User: The target is a translation factor from Thermococcus sp.

Target sequence: MGLLRRIFGGKRGGLEPGRPTGQIEVLEQCEGGKNHLRVRVLDGLVYPGYRVSKKGRMPIRRLMMKGREVDFAVEGDIVDVILDGELDAKAGDTLKVYIV

Starting nanobody, numbered sequentially: QVQLQESGGGLEQPGGSLRLSCATSGVIISGTPIGWYRQAPGKQRELVATFLGRTIIDYADFVEGRFTISRDNAKNTVYLQMNGLRPEDTAVYYCHALVRGRGSVDATDYWGQGTQVTVSS

Predicted complex (target, then binder):
Amino acid sequence: MGLLRRIFGGKRGGLEPGRPTGQIEVLEQCEGGKNHLRVRVLDGLVYPGYRVSKKGRMPIRRLMMKGREVDFAVEGDIVDVILDGELDAKAGDTLKVYIV
Amino acid sequence: QVQLQESGGGLEQPGGSLRLSCATSGVIISGTPIGWYRQAPGKQRELVATFLGRTIIDYADFVEGRFTISRDNAKNTVYLQMNGLRPEDTAVYYCHALVRGRGSVDATDYWGQGTQVTVSS
């Protein structure tokens, strides 16, 4: 069911292309290559393939909860975000999540 | 057990207004992705408007500011105010929620039965 995976299509106007689908707070940058964050979802919706924005938009490879891969995360969830690359983040950072 | 129940559909003239309601039970709607989709004859079901979380809302482009989604968390009800209705808005409108079950890491899509909106041509 991909109904909630609507792509914000246009890179139109503004400082950041598209509209955020979610907002996350970094709880911890986990060890091992800066590609693994433990976060709390503050608002919205987070899926694998969505992008975490700091100095660019880093794709999410996987979401893990309680040692298991999950299909998405929503407000209040604490999840491990496995990224497709390195992202330097600190506990307390608030980051936005975008489809593209 | 999650239940979604739509109401408020009907027949309207172009330019008219309707307010749809989605009464919910078995779900805490604050923070839950919940909203409205529609399906016209011969077409695929498509997004109209949905909360993605507590404050983030996604509207389909065709809404063009005519519809407004809202909710009353205390009444567990989500609304769609539809203004400036057009014949192209004729469809069955469905309430949808994406809910993770208690103790589960998996989510389930829940759909209401739908409410018919018909805008005369």

Model: All structures and binding changes described here are computed predictions, not observations.

User: If we swap in p.Leu52His/p.Arg100Ile, does the binder hold onto the target any differently?

Model: Yes, its predicted hold is far weaker. Binder Leu52 originally rests against target Thr21 and Leu45, while binder Arg100 forms a salt bridge with target Asp77 and hydrogen-bonds to the backbone of Phe72. The candidate has no reliable pose. Added polarity at 52, lost charge at 100, or both could be responsible.

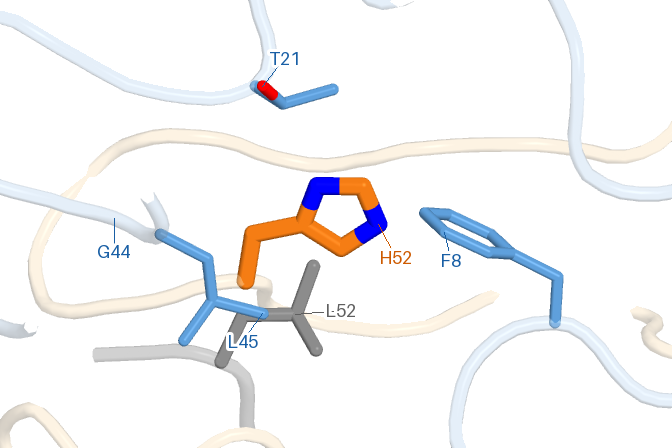
The p.Leu52His site, with the old side chain gray, the new one orange, and target Phe8, Thr21 and Leu45 blue. Throughout, dashed lines are the polar contacts of just the one model drawn; the text counts only contacts that most of the models share.

User: Briefly: p.Arg100Pro and binding?

Model: It impairs predicted binding. The pose is uncertain, but proline can supply neither the arginine's salt bridge nor its hydrogen bond, which suggests those interactions matter.

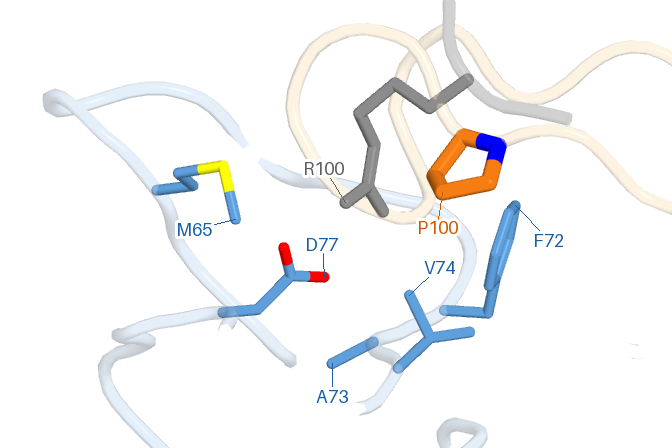
The p.Arg100Pro variant laid onto the earlier pose, near target Phe72 and Asp77.

User: Does p.Ile28Thr/p.His96Val bring about stronger binding than that of the running best?

Model: Yes, much stronger binding is predicted, and this becomes the running best. Binder position 28 makes no lasting contact either way. At 96, histidine's contact with target Leu4 gives way to valine's with Phe8. The pose shifts, bringing binder Pro33 and Thr50 against that same ring, while binder Tyr37 hydrogen-bonds to the backbone of target Ile7. A nonpolar pocket around Phe8 plausibly explains the gain, though neither mutation is tested alone.

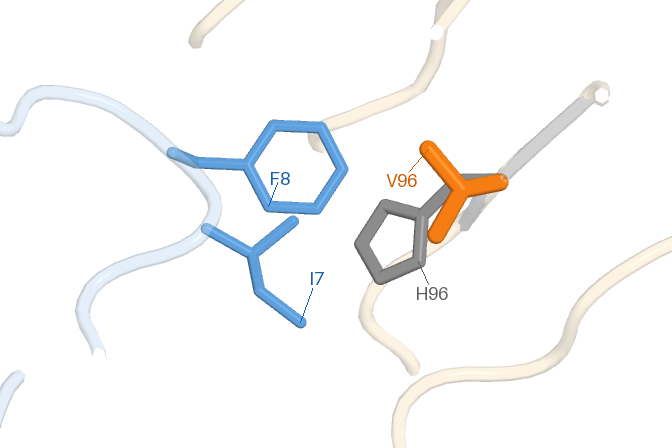
The p.His96Val site beside target Ile7 and Phe8, with the old binder laid onto the new pose.

User: With p.Gly35Glu/p.Thr50Ile/p.Gly103Ala swapped in, does the binder's hold change?

Model: Yes, it is predicted to loosen greatly, with no dependable pose. Beforehand, binder Thr50 lies against target Phe8, binder Gly35 grazes it, and binder Gly103 has no stable contact. Extra bulk and charge beside the ring may spoil its pocket.

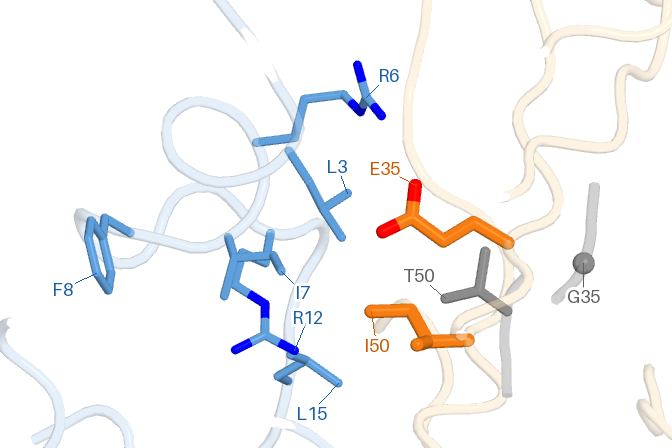
The p.Gly35Glu/p.Thr50Ile sites with target Ile7, Phe8 and nearby residues.

User: In short, what does p.Tyr59His do to binding?

Model: It weakens modelled binding. Binder position 59 keeps its backbone hydrogen bond to target Gly14, which needs no particular side chain. Neighbouring binder Asp58 loses its packing against target Gly13, so the cost may be indirect.

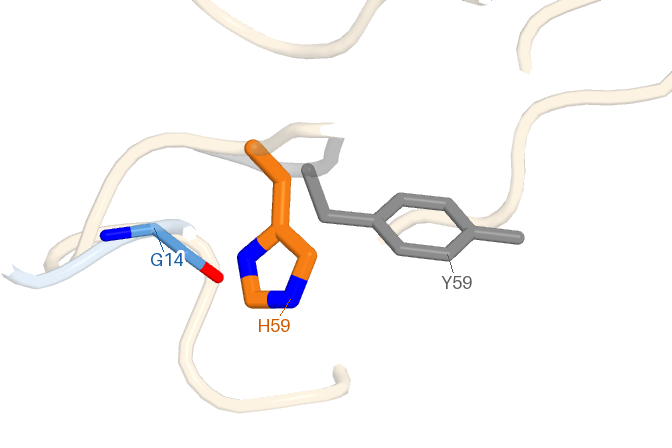
The p.Tyr59His site with target Gly14.

User: Does p.Leu98Phe bind more strongly than the running best?

Model: No, predicted binding weakens sharply. Binder Leu98 touches target Phe8 and Phe72, whereas phenylalanine touches Leu4 and Phe8. Binder Pro33 and Thr50 lose Phe8, and binder Tyr37 loses its hydrogen bond. The larger ring seems to disrupt the pocket, outweighing gains such as a salt bridge from binder Asp58 to target Arg12.

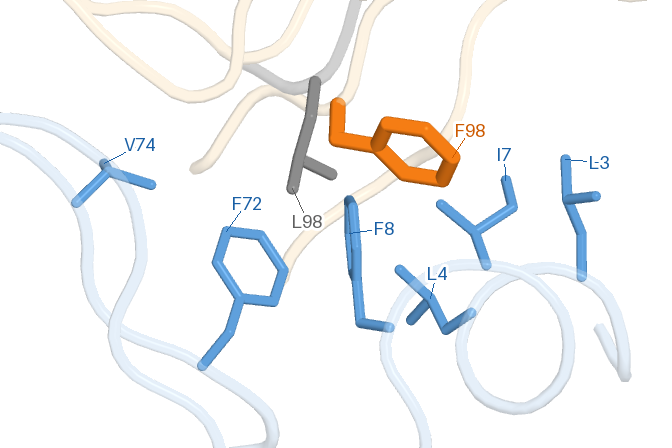
The p.Leu98Phe site with target Leu4, Phe8 and Phe72.

User: If we swap in p.Phe51Trp/p.Asp58Ala/p.Val96Lys, does the binder hold on differently?

Model: Yes, its computed hold is much poorer. Binder position 51 loses a glancing contact with target Phe8, and alanine at 58 cannot keep aspartate's hydrogen bonds to the backbone of target Gly14 and Leu15. Binder Lys96 bonds to the backbone of target Arg6 instead of packing against Phe8. The shifted pose gains backbone bonds elsewhere, but binder Pro33 and Thr50 again leave Phe8, a likely part of the cost.

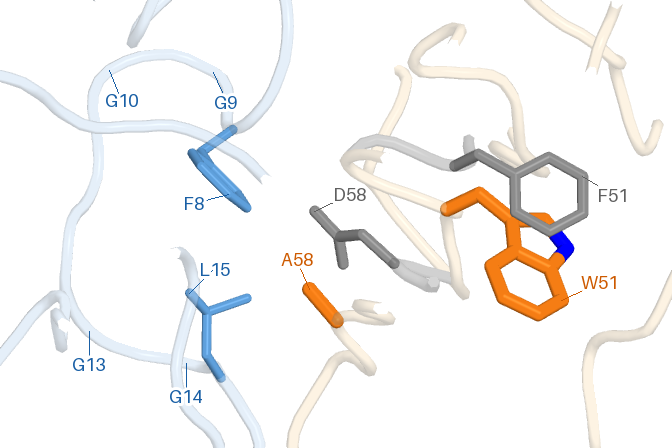
The p.Phe51Trp/p.Asp58Ala sites with target Phe8, Gly14 and Leu15.

User: Briefly: p.Ile34Met/p.Gly53Asn/p.Arg100His and binding?

Model: It severely impairs predicted binding, and the binder cannot be placed with confidence. Binder Ile34 and Gly53 only skim the target beforehand, while Arg100 engages target Met65, Phe72 and Asp77. Shorter, mostly neutral histidine probably cannot maintain the salt bridge, although the other mutations may contribute.

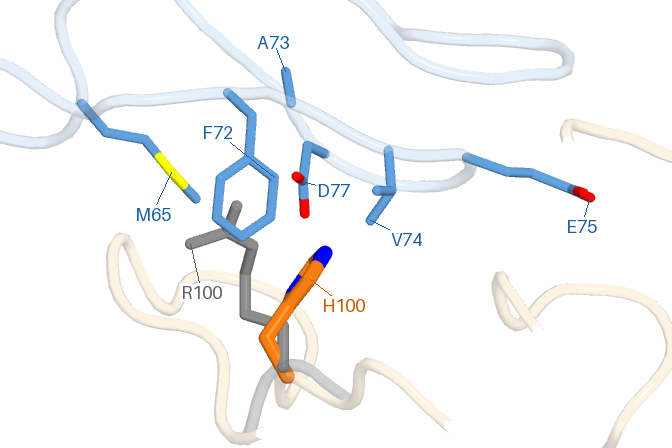
The p.Arg100His site laid onto the earlier pose, near target Met65, Phe72 and Asp77.

User: Does p.Arg54Ser bring about stronger binding than the running best?

Model: Yes, stronger binding is predicted, and the mutation is carried forward. Binder Arg54 has a salt bridge with target Glu75. Serine gives that up but hydrogen-bonds to Glu75 through both side chain and backbone, keeping the backbone bond to target Asp43. A small polar residue appears to fit this acidic patch better than a long charged one.

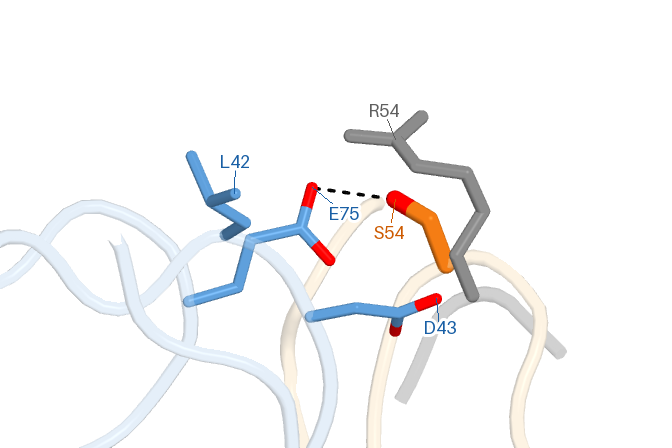
The p.Arg54Ser site with target Asp43 and Glu75.

User: Does swapping in p.Pro33Lys/p.Leu52Met alter the hold on the target?

Model: Yes, the expected hold is far weaker, and no trustworthy pose emerges. In the running best, binder Pro33 meets target Phe8 and Val74, and binder Leu52 meets target Phe8, Thr21 and Leu45. Lysine's charge seems ill suited to this largely nonpolar surface, but its effect cannot be separated from methionine's.

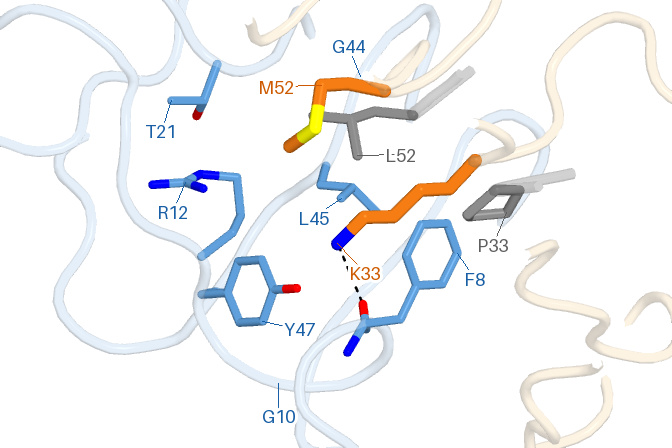
The p.Pro33Lys/p.Leu52Met sites with target Phe8, Thr21 and Leu45.

User: In brief, how does p.Thr28Ile/p.Asp58Gly/p.Tyr59His affect binding?

Model: It improves predicted binding and becomes the running best. None of these binder positions has a steady contact in the preceding design. Restored Ile28 still has none, while Gly58 and His59 brush the target around Leu15. Binder Leu47 gains packing against Leu15, and binder Tyr37 moves its hydrogen bond from the backbone of target Ile7 to that of Phe8. Removing the aspartate may let the target loop settle closer. Since p.Tyr59His alone is unfavorable earlier, its effect may depend on context or be outweighed here.

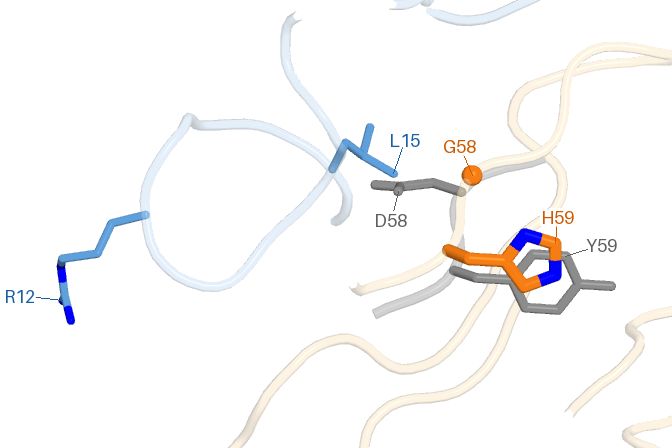
The p.Asp58Gly/p.Tyr59His sites with target Arg12 and Leu15.

User: Does p.Thr32Ile/p.Ile57Thr/p.Val96His give stronger binding than the running best?

Model: No, computed binding weakens. Binder position 32 stays out of steady contact, and Thr57 merely grazes target Arg19. Binder His96 lies against target Ile7 instead of Phe8, and binder Pro33 and Leu98 lose target Leu45. Looser central packing is a plausible cause.

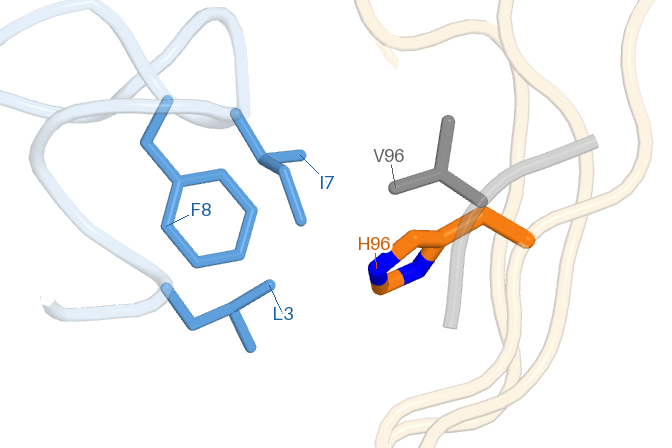
The p.Val96His site with target Leu3, Ile7 and Phe8.

User: If we swap in p.Val96His/p.Asp109Glu, is the hold any different?

Model: Not really; it is predicted to be about the same, so the running best stays. In a shifted pose, binder positions 96 and 109 leave target Phe8 and Ile7, respectively, for Leu4, which His96 only brushes. New contacts, including binder Leu47 against target Ile7, may offset the losses around Phe8.

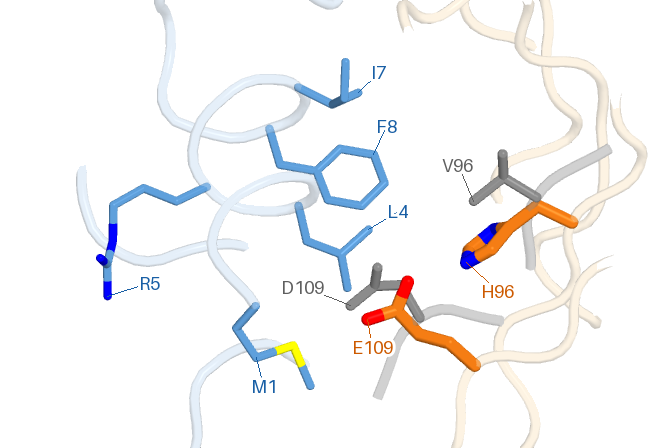
The p.Val96His/p.Asp109Glu sites with target Leu4, Ile7 and Phe8.

User: Briefly: p.Pro33Val/p.Leu52Phe/p.Arg100Ser and binding?

Model: It impairs modelled binding. Binder Phe52 keeps leucine's contacts and adds target Leu15, but binder Val33 loses target Phe8 and Leu45 and hardly reaches Val74. Binder Ser100 still touches target Phe72, without the hydrogen bond or the salt bridge to Asp77. The pose shifts, and the losses apparently exceed the gains.

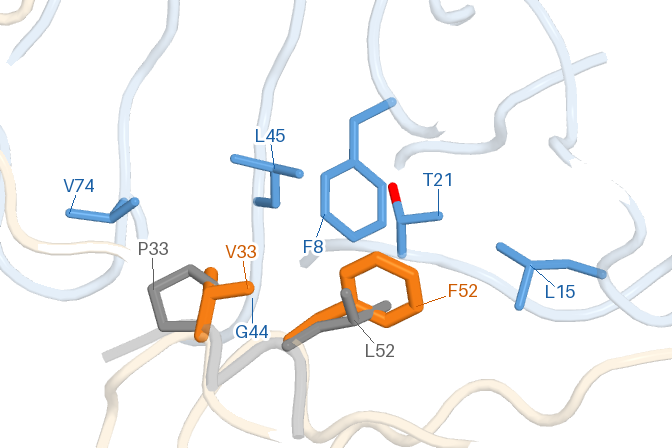
The p.Pro33Val/p.Leu52Phe sites with target Phe8, Leu15, Leu45 and Val74.

User: Does p.Asp109Glu alone bind more strongly than the running best?

Model: No, weaker binding is predicted. Either side chain rests against target Ile7. Binder Val105 gains target Met65 and Lys66, but packing is lost between binder Tyr37 and target Phe8, and between binder Leu98 and target Leu45. These mixed changes do not clearly explain the result.

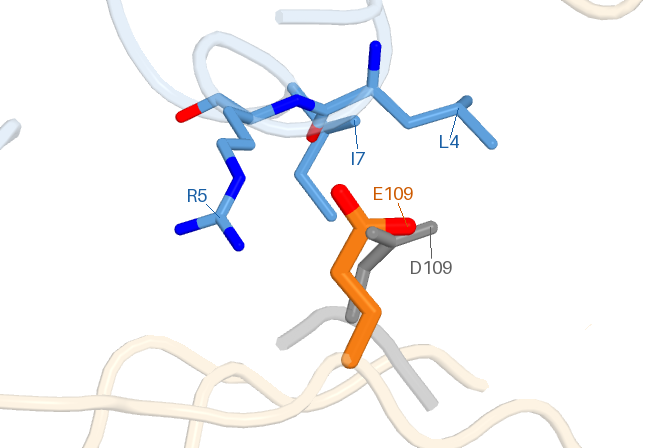
The p.Asp109Glu site with target Leu4, Arg5 and Ile7.

User: With p.Gly31Val/p.Arg100Phe/p.Asp109Trp swapped in, does the binder hold on differently?

Model: Yes, its predicted hold drops steeply, leaving the pose unresolved. Beforehand, binder Gly31 skims target Glu75 and binder Asp109 touches target Ile7, so added bulk could crowd either site. Phenylalanine at binder position 100 also cannot pair with target Asp77.

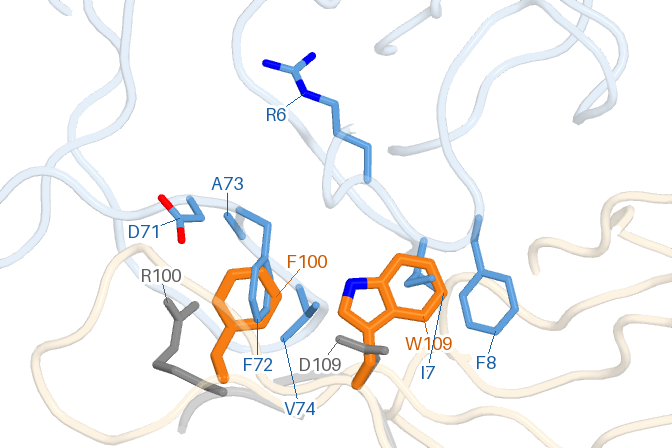
The p.Arg100Phe/p.Asp109Trp sites laid onto the earlier pose, near target Ile7 and Phe72.

User: Which design is best overall?

Model: It is the one carrying p.Arg54Ser/p.Asp58Gly/p.Tyr59His/p.His96Val, predicted to bind far better than the start, with a confidently modelled interface.

Its sequence: QVQLQESGGGLEQPGGSLRLSCATSGVIISGTPIGWYRQAPGKQRELVATFLGSTIIGHADFVEGRFTISRDNAKNTVYLQMNGLRPEDTAVYYCVALVRGRGSVDATDYWGQGTQVTVSS

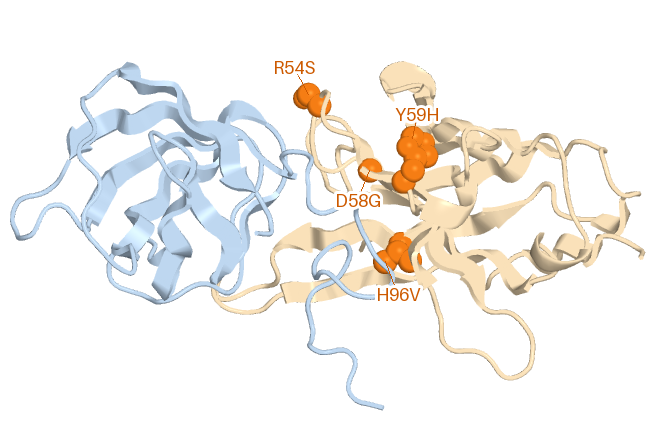
The whole final complex, with the target pale blue, the binder pale orange and side chains that differ from the start as orange spheres.

User: What does this target want from a binder?

Model: The predictions favor a snug, uncharged pocket for target Phe8, built from binder Pro33, Tyr37, Leu47, Thr50, Leu52, Val96 and Leu98, several of which also cover target Leu45. Valine looks preferable at 96, although histidine keeps pace when paired with Glu109.

Around that pocket, they favor binder Arg100 reaching target Asp77 and Phe72, and small polar binder residues, Ser54 and Thr55, hydrogen-bonding to the target's Asp43 and Glu75 patch. Binder Ile56 supplies packing beside target Thr21, while binder Gly58 and His59 are supported only as part of a combined change.

They argue against adding bulk or charge around target Phe8, and against replacing binder Arg100, since every candidate lacking it is predicted to bind more weakly.